The target was a bacterial DUF523 domain-containing protein with this sequence: MRETVLVSACLLGLATRYDGKRLLEPRARDLLERYRVVPVCPEQLGGLPTPRPPAEILGGDGGAVLSGAARVINARGEDVTGAFLRGAEEVLRLARLLGARQAFLKAQSPSCGLHPLGVTAALLLREGLEVYEWA

The starting binder was a nanobody (VHH) of 119 residues: QVQLQESGGGLVQPGGSLRLSCAASGFTIEYVAMYWVRQAPEKGLEWVSTIWKGGGGTYYKDSVKGRFTVSRDNAKNTLYLQMNSLKPEDAAQYYCARLSRSSGSFAYRGQGTQVTVSS

Predicted starting complex, target first:
Amino acid sequence: MRETVLVSACLLGLATRYDGKRLLEPRARDLLERYRVVPVCPEQLGGLPTPRPPAEILGGDGGAVLSGAARVINARGEDVTGAFLRGAEEVLRLARLLGARQAFLKAQSPSCGLHPLGVTAALLLREGLEVYEWA
Amino acid sequence: QVQLQESGGGLVQPGGSLRLSCAASGFTIEYVAMYWVRQAPEKGLEWVSTIWKGGGGTYYKDSVKGRFTVSRDNAKNTLYLQMNSLKPEDAAQYYCARLSRSSGSFAYRGQGTQVTVSS
Repeated sequence: MRETVLVSACLLGLATRYDGKRLLEPRARDLLERYRVVPVCPEQLGGLPTPRPPAEILGGDGGAVLSGAARVINARGEDVTGAFLRGAEEVLRLARLLGARQAFLKAQSPSCGLHPLGVTAALLLREGLEVYEWA
Repeated sequence: QVQLQESGGGLVQPGGSLRLSCAASGFTIEYVAMYWVRQAPEKGLEWVSTIWKGGGGTYYKDSVKGRFTVSRDNAKNTLYLQMNSLKPEDAAQYYCARLSRSSGSFAYRGQGTQVTVSS
């Protein structure tokens, strides 16, 4: 009956942020009332730990990472592009498995953000999902 | 235009201390991740330390953790690296840097400042 949607796990209060801290997002209760919510953390699904150094995309945006034109580098100078790509693909796989057509993703994330465009957000948009950016 | 200028290098004995400075102009260092990198003779650039944007913390290469402290003064638009307990392996040309989103490299860096550690 209720539509299944993907939601960045940190928006739901799970300790999946790069710094391991919890985010209180007051609107998350409204999602839980309206949808069957599946929490995802693309960076954890890609094999990265919590906590972890923060990262940013270099050489473009998330679309450029998908095409191989850009990389994801963390605050320790390590190339974590592979982990970001694996995580994005696992989120897409979940969306297809569960029939989810919408995702509510954390803003200002190199995986989940829209402005600038993150790796997971880019992949989901390319594959036809509706993606919404939440603080 | 983006400009970075390092200073504060010099000759010290093992165990000594130096404080490096990096004056920035053409952008506001508070809003970008700022890096210290170093280059020893016949070696590539080696990452040393990072201070993340927006209070996102500080990060260090394992070999300098506990000895080096990165900081910034947003009012002076200046990045610092406090280097304590210096070792011969820390001798290098030190650069402050920001990454270029278009090139994916440390394309924005100054001329560097030399740190020499000798007994």

The site lay on two stretches of the target, roughly P53 to G59 and R71 to G77, each made of a short strand and adjoining loop. It offered nonpolar surface at P54, A55, L58 and A75, a negative charge at E56, positive charges at R71 and R76, and backbone groups available for hydrogen bonding. Residues are numbered sequentially along each chain, with no antibody numbering scheme.

In the starting complex, the binder's CDR2 residues T50, W52 and Y59 gathered around target A75, while Y35 in CDR1 hydrogen-bonded to target E56. Framework residues W47, Y60 and D62 engaged target R76, and CDR3 reached target L58, G59 and R71. All structures and binding effects described here were computed, not measured. Each variant was built on the best design so far, called the reference, and compared with it. The starting nanobody was the first reference.

Modeling suggested that the first substitution, W52V, loosened binding to the target. The binder's W52 had spread its indole ring over target P54, A55, E56 and A75. Valine is also hydrophobic, but it was probably too small to cover that surface. The variant could not be placed on the target with confidence, so this explanation rested on the old contacts alone, and W52 was kept.

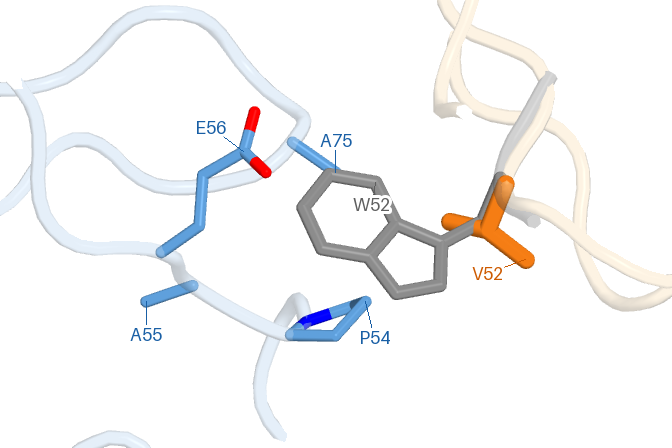
W52V is laid onto the reference pose, with the old side chain in gray, the new one in orange, and target P54, A55, E56 and A75 in blue. Dashes in these pictures mark polar contacts in a single prediction; a bond that most other predictions lack is treated as absent in the text.

The prediction for W52K gave its effect on binding as unfavorable. A lysine at this CDR2 position could in principle pair with target E56, but a thin, flexible chain offers little of the flat packing surface of tryptophan. No reliable pose emerged, and any charge attraction apparently failed to make up for the missing ring. The reference was unchanged.

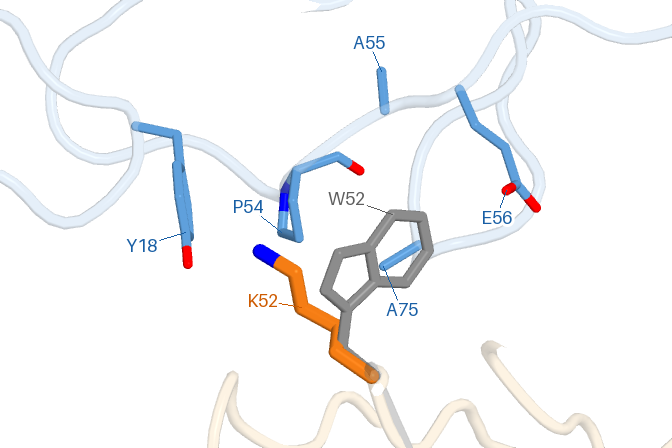
W52K is overlaid on the reference pose beside target Y18, P54, A55, E56 and A75.

The next variant combined Y35F with W52L, and the model pointed to a probable loss in affinity. Y35F removed the CDR1 hydroxyl that had bonded to target E56, while W52L put a smaller aliphatic group in place of the indole. Either could have done harm, and with both made together and the resulting pose uncertain, their effects could not be separated. Neither was carried forward.

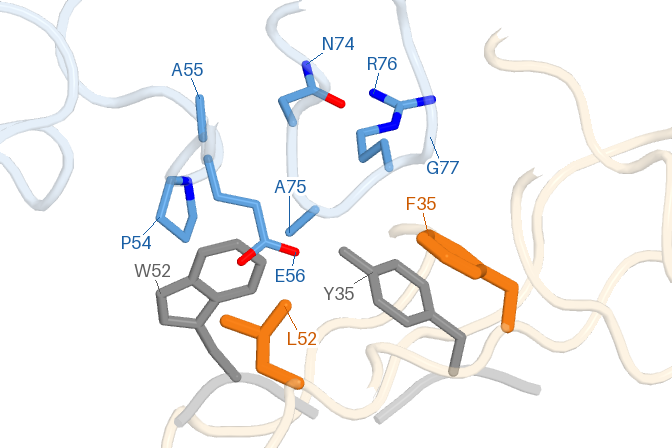
Y35F and W52L are shown with target P54, A55, E56, N74, A75, R76 and G77.

In the model, K53L appeared to leave the nanobody worse at binding the target. K53, in CDR2, had only grazed target E56, but opposite charges can attract without close contact. Leucine offers a carboxylate neither charge nor a hydrogen bond, which may explain the result, although its own contacts could not be established. Lysine stayed.

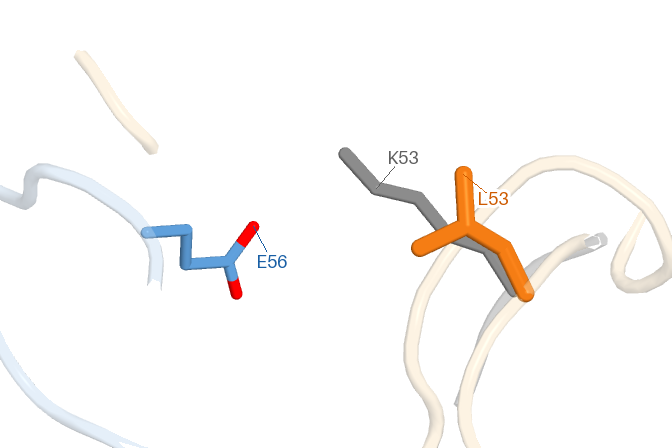
K53L is shown beside target E56.

The computed effect of W52I on binding, judged against the reference, was a reduction. Isoleucine is larger than valine, yet it is still branched and much smaller than the indole that had covered target P54 to E56 and A75. This variant also lacked a dependable pose and was set aside. Hydrophobicity alone seemed insufficient at this position.

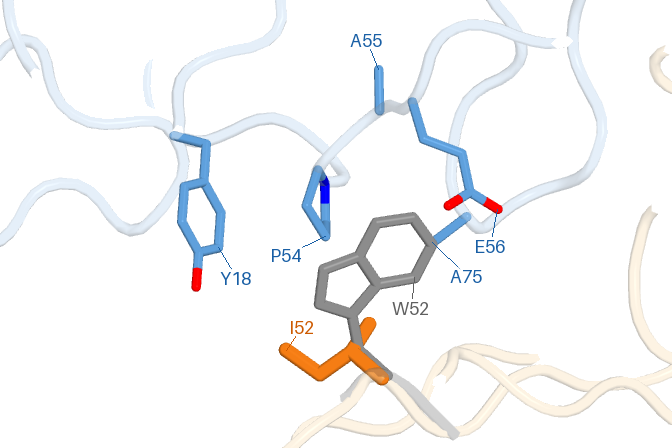
W52I is superimposed on the reference pose with target Y18, P54, A55, E56 and A75.

The calculation suggested that Y59V weakened binding. The binder's Y59, another CDR2 aromatic, had rested against target P53, P54 and A75. Aromatic faces pack well against proline rings, and a short valine probably could not reach as far. The new arrangement was too uncertain to confirm this, and tyrosine was retained.

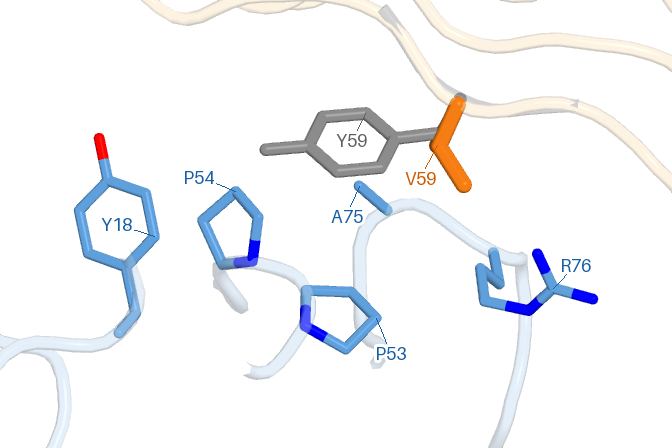
Y59V is laid onto the reference pose near target Y18, P53, P54, A75 and R76.

For A33S together with R101H, the predicted effect on binding was favorable. In CDR1, A33 had scarcely reached target E56, whereas serine added a hydroxyl that hydrogen-bonded to it. In CDR3, R101 had made a backbone-to-backbone hydrogen bond with target G59. Histidine instead packed against target L58 and G59 and made a backbone hydrogen bond to target R71.

The pose also shifted. Binder Y35 gained packing against target G77, and a backbone hydrogen bond to target R71 passed from binder G104 to S102. Binder T50 lost its packing against target A75, and binder Y60 lost its backbone bond to target R76. Both substitutions made chemical sense, but neither could be credited alone. The double variant became the reference.

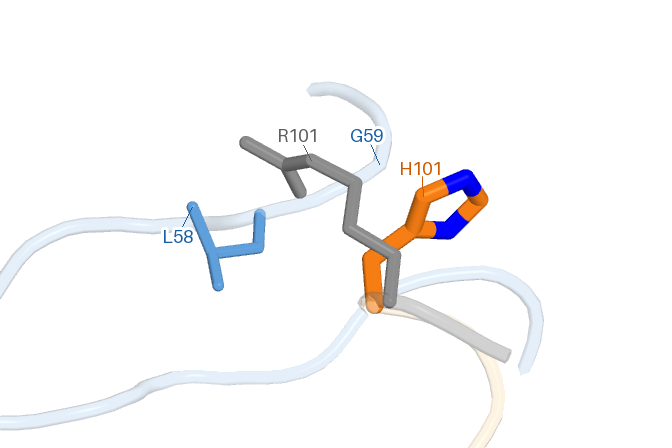
R101H is shown with target L58 and G59, the earlier binder laid onto the new pose.

K53H came out of the model as a probable loss in affinity. In the new reference, binder K53 formed a salt bridge with target E56. Histidine is shorter and mostly uncharged at neutral pH, so it may have given up that pairing without finding a substitute in this setting. No trustworthy pose was available to check, and the substitution was not adopted.

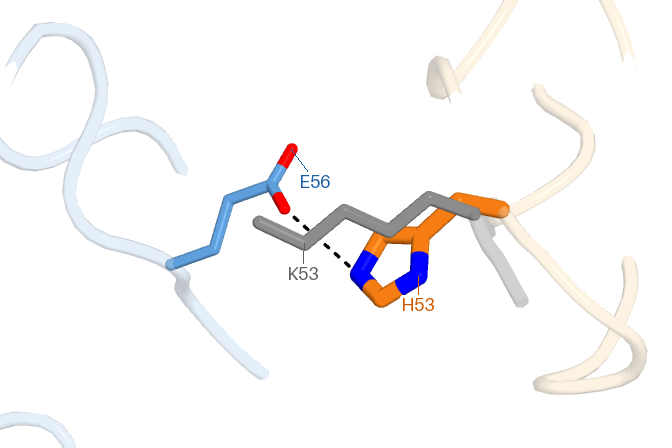
K53H is shown next to target E56.

F106Y appeared to leave the modeled binder worse at holding the target. F106, in CDR3, had lain at the fringe of the interface, just brushing target R76 and G77. Tyrosine adds only a hydroxyl, which can be costly if it lacks room or a partner. Those faint contacts did not explain the result, however, and the variant's placement was unresolved. F106 remained.

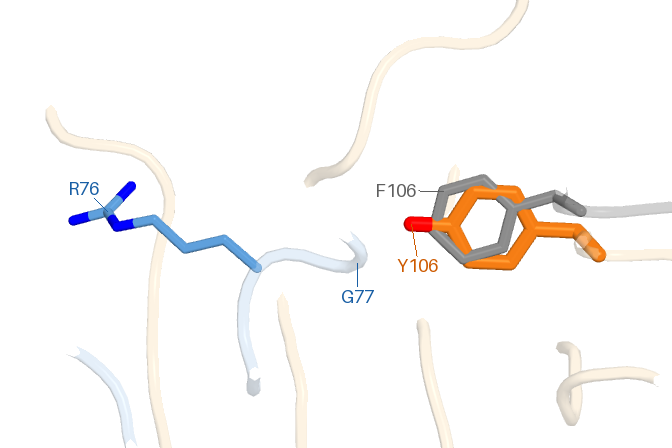
F106Y is shown with target R76 and G77.

The predicted effect of T50Y on binding was a large reduction. The small T50 in CDR2 had hydrogen-bonded to the backbone of target A75. Tyrosine also carries a hydroxyl, but at the far end of a bulky ring, so it probably both lost the bond and crowded the interface. The model found no convincing fit, and threonine was kept.

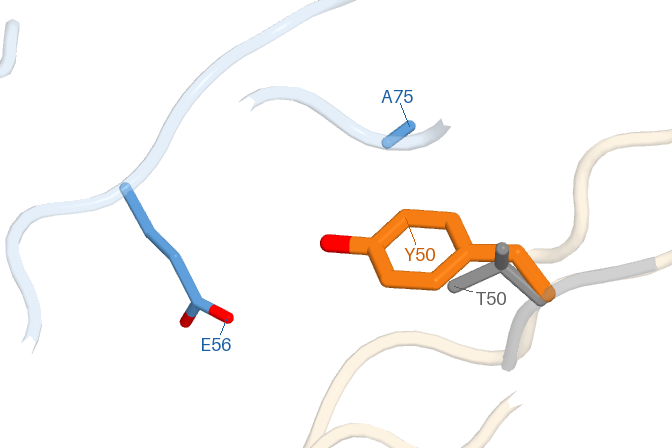
T50Y is overlaid on the reference pose with target E56 and A75.

The modeled complex suggested that L99F tightened binding greatly. In the reference, this CDR3 leucine packed against target L58 and I73, and phenylalanine met the same partners. Its broader ring probably covered that nonpolar patch more fully. Elsewhere, binder Y35 gained a hydrogen bond to the backbone of target N74, and binder H101 gained packing against target R71, while binder S102 lost its backbone bond to that arginine. L99F joined A33S and R101H in the reference.

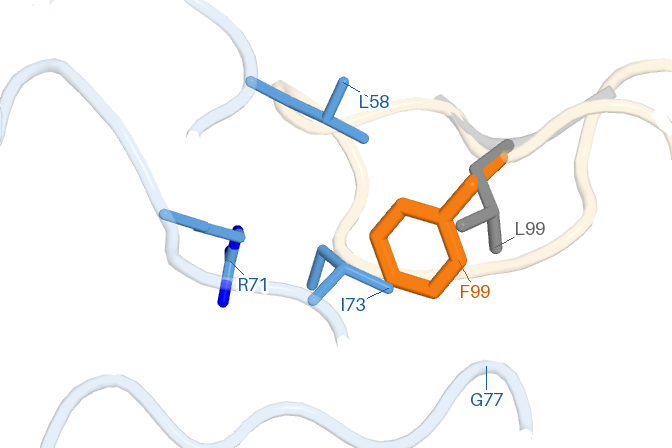
L99F is shown among target L58, R71, I73 and G77.

The prediction for F106L gave its effect on binding as strongly unfavorable. Binder F106 had only skimmed target G77, and leucine made no consistent contact with the target. The larger changes lay elsewhere: binder S33 lost its hydrogen bond to target E56, and binder H101 no longer packed against target L58 and G59. Backbone hydrogen bonds returned from H101 to target G59 and from binder G104 to target R71, but evidently did not compensate. The phenyl ring may therefore have helped position the binding loops, and it was retained.

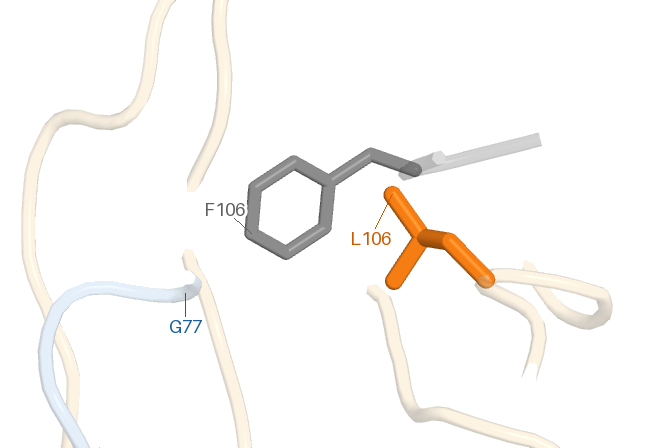
F106L is shown near target G77.

K53H was tried again, now on the reference carrying F99, and the model indicated a probable gain in affinity. The lysine's salt bridge with target E56 gave way to a hydrogen bond from histidine. That exchange alone did not explain the gain, since the same substitution had been unfavorable earlier. The two backgrounds differed only by L99F, which may have settled the interface so that the shorter side chain could meet E56 well. A substitution's value can thus depend on the rest of the binder. H53 was carried forward.

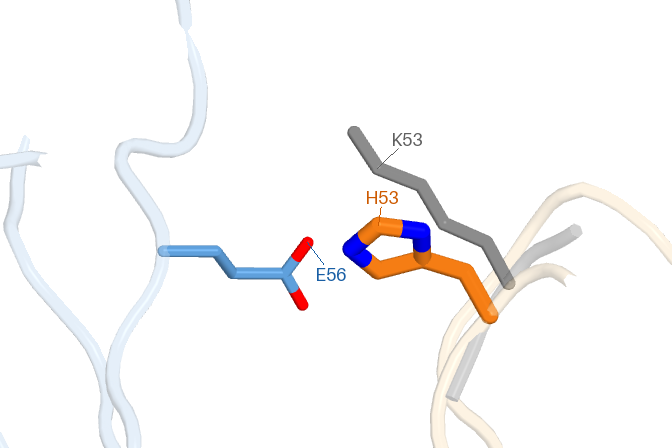
K53H is shown with target E56.

In the model, A107G appeared to leave the nanobody about as good at binding as before. Neither alanine nor glycine at this CDR3 position kept a steady contact with the target, so removing the methyl group plausibly changed little at the interface. With no clear advantage to the variant, the reference kept A107.

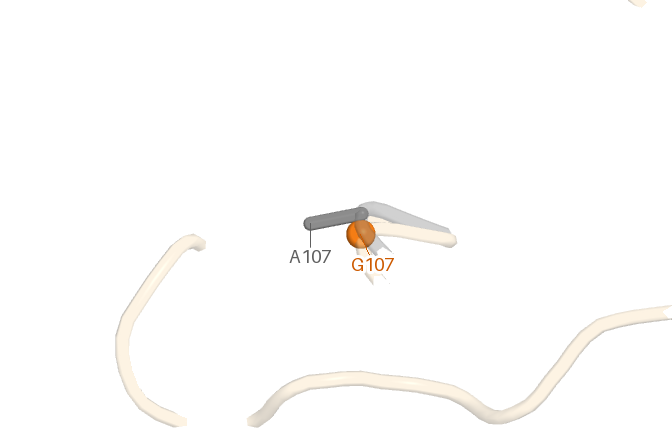
A107G is shown with no target residue close enough to be drawn.

The computed effect of W52Y on binding was a large reduction. By this stage the binder's W52 lay against target N74 as well as P54, A55, E56 and A75. Tyrosine preserved aromatic character, but with a smaller ring and a polar tip, and it yielded no well-defined pose. Together with the earlier replacements, this suggested that the site favored the full size and shape of the indole. W52 stayed.

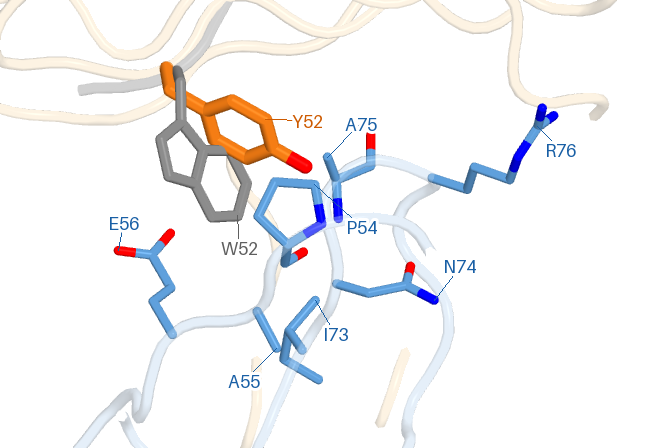
W52Y is laid onto the reference pose with target P54, A55, E56, I73, N74, A75 and R76.

Modeling suggested that S33I loosened binding sharply. The CDR1 serine had hydrogen-bonded to target E56, whereas isoleucine has no hydroxyl and would bring branched, nonpolar bulk next to the carboxylate. Alanine had been accommodated here earlier, so crowding may have added to the cost of the lost bond, though the variant's geometry remained uncertain. Serine was kept.

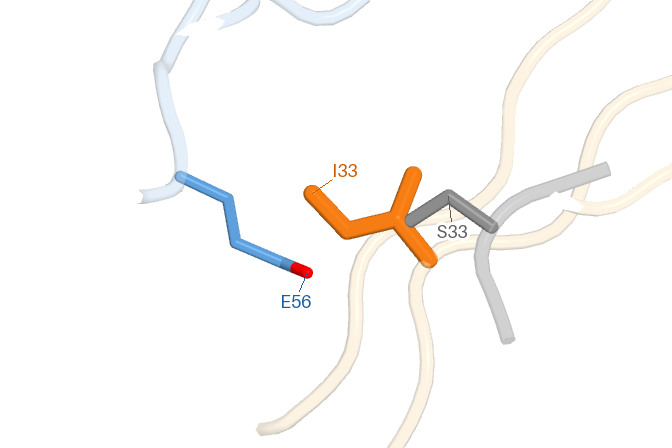
S33I is shown beside target E56.

The best design overall carried A33S, K53H, L99F and R101H: QVQLQESGGGLVQPGGSLRLSCAASGFTIEYVSMYWVRQAPEKGLEWVSTIWHGGGGTYYKDSVKGRFTVSRDNAKNTLYLQMNSLKPEDAAQYYCARFSHSSGSFAYRGQGTQVTVSS

It was predicted to bind far better than the starting nanobody, with moderate confidence in its modeled interface.

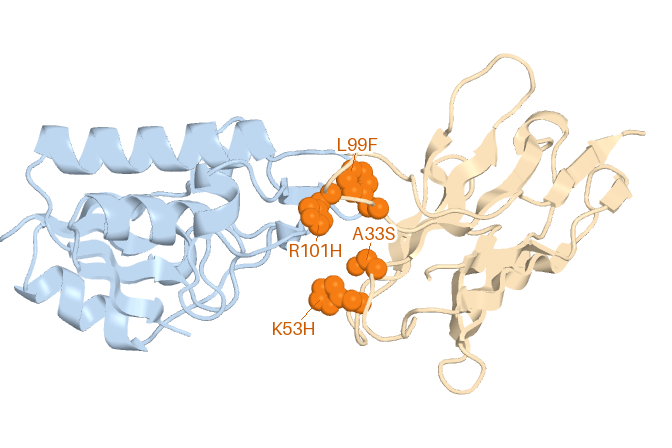
The whole final complex is shown with the target in pale blue, the binder in pale orange, and the side chains changed by A33S, K53H, L99F and R101H as orange spheres.

For this target, the predictions favored broad rings over the nonpolar surfaces. Binder W52 covered target P54 to E56, N74 and A75, binder Y59 lay against target P54 and A75, and binder F99 covered target L58 and I73. Around target E56, they favored compact hydrogen-bonding side chains: serine at binder position 33 and, once F99 was present, histidine at 53. Binder H101 fitted against target L58, G59 and R71, although it was introduced only alongside S33. The binder's small T50 and its Y35 bonded to the target backbone at A75 and N74, respectively, and framework W47 rested against target R76.

The predictions argued against shrinking the binder's aromatics at 52 or 59, adding bulk at 50, or putting large aliphatic side chains at 33 or 53. They also favored keeping F106, which hardly touched the target but tolerated neither tyrosine nor leucine.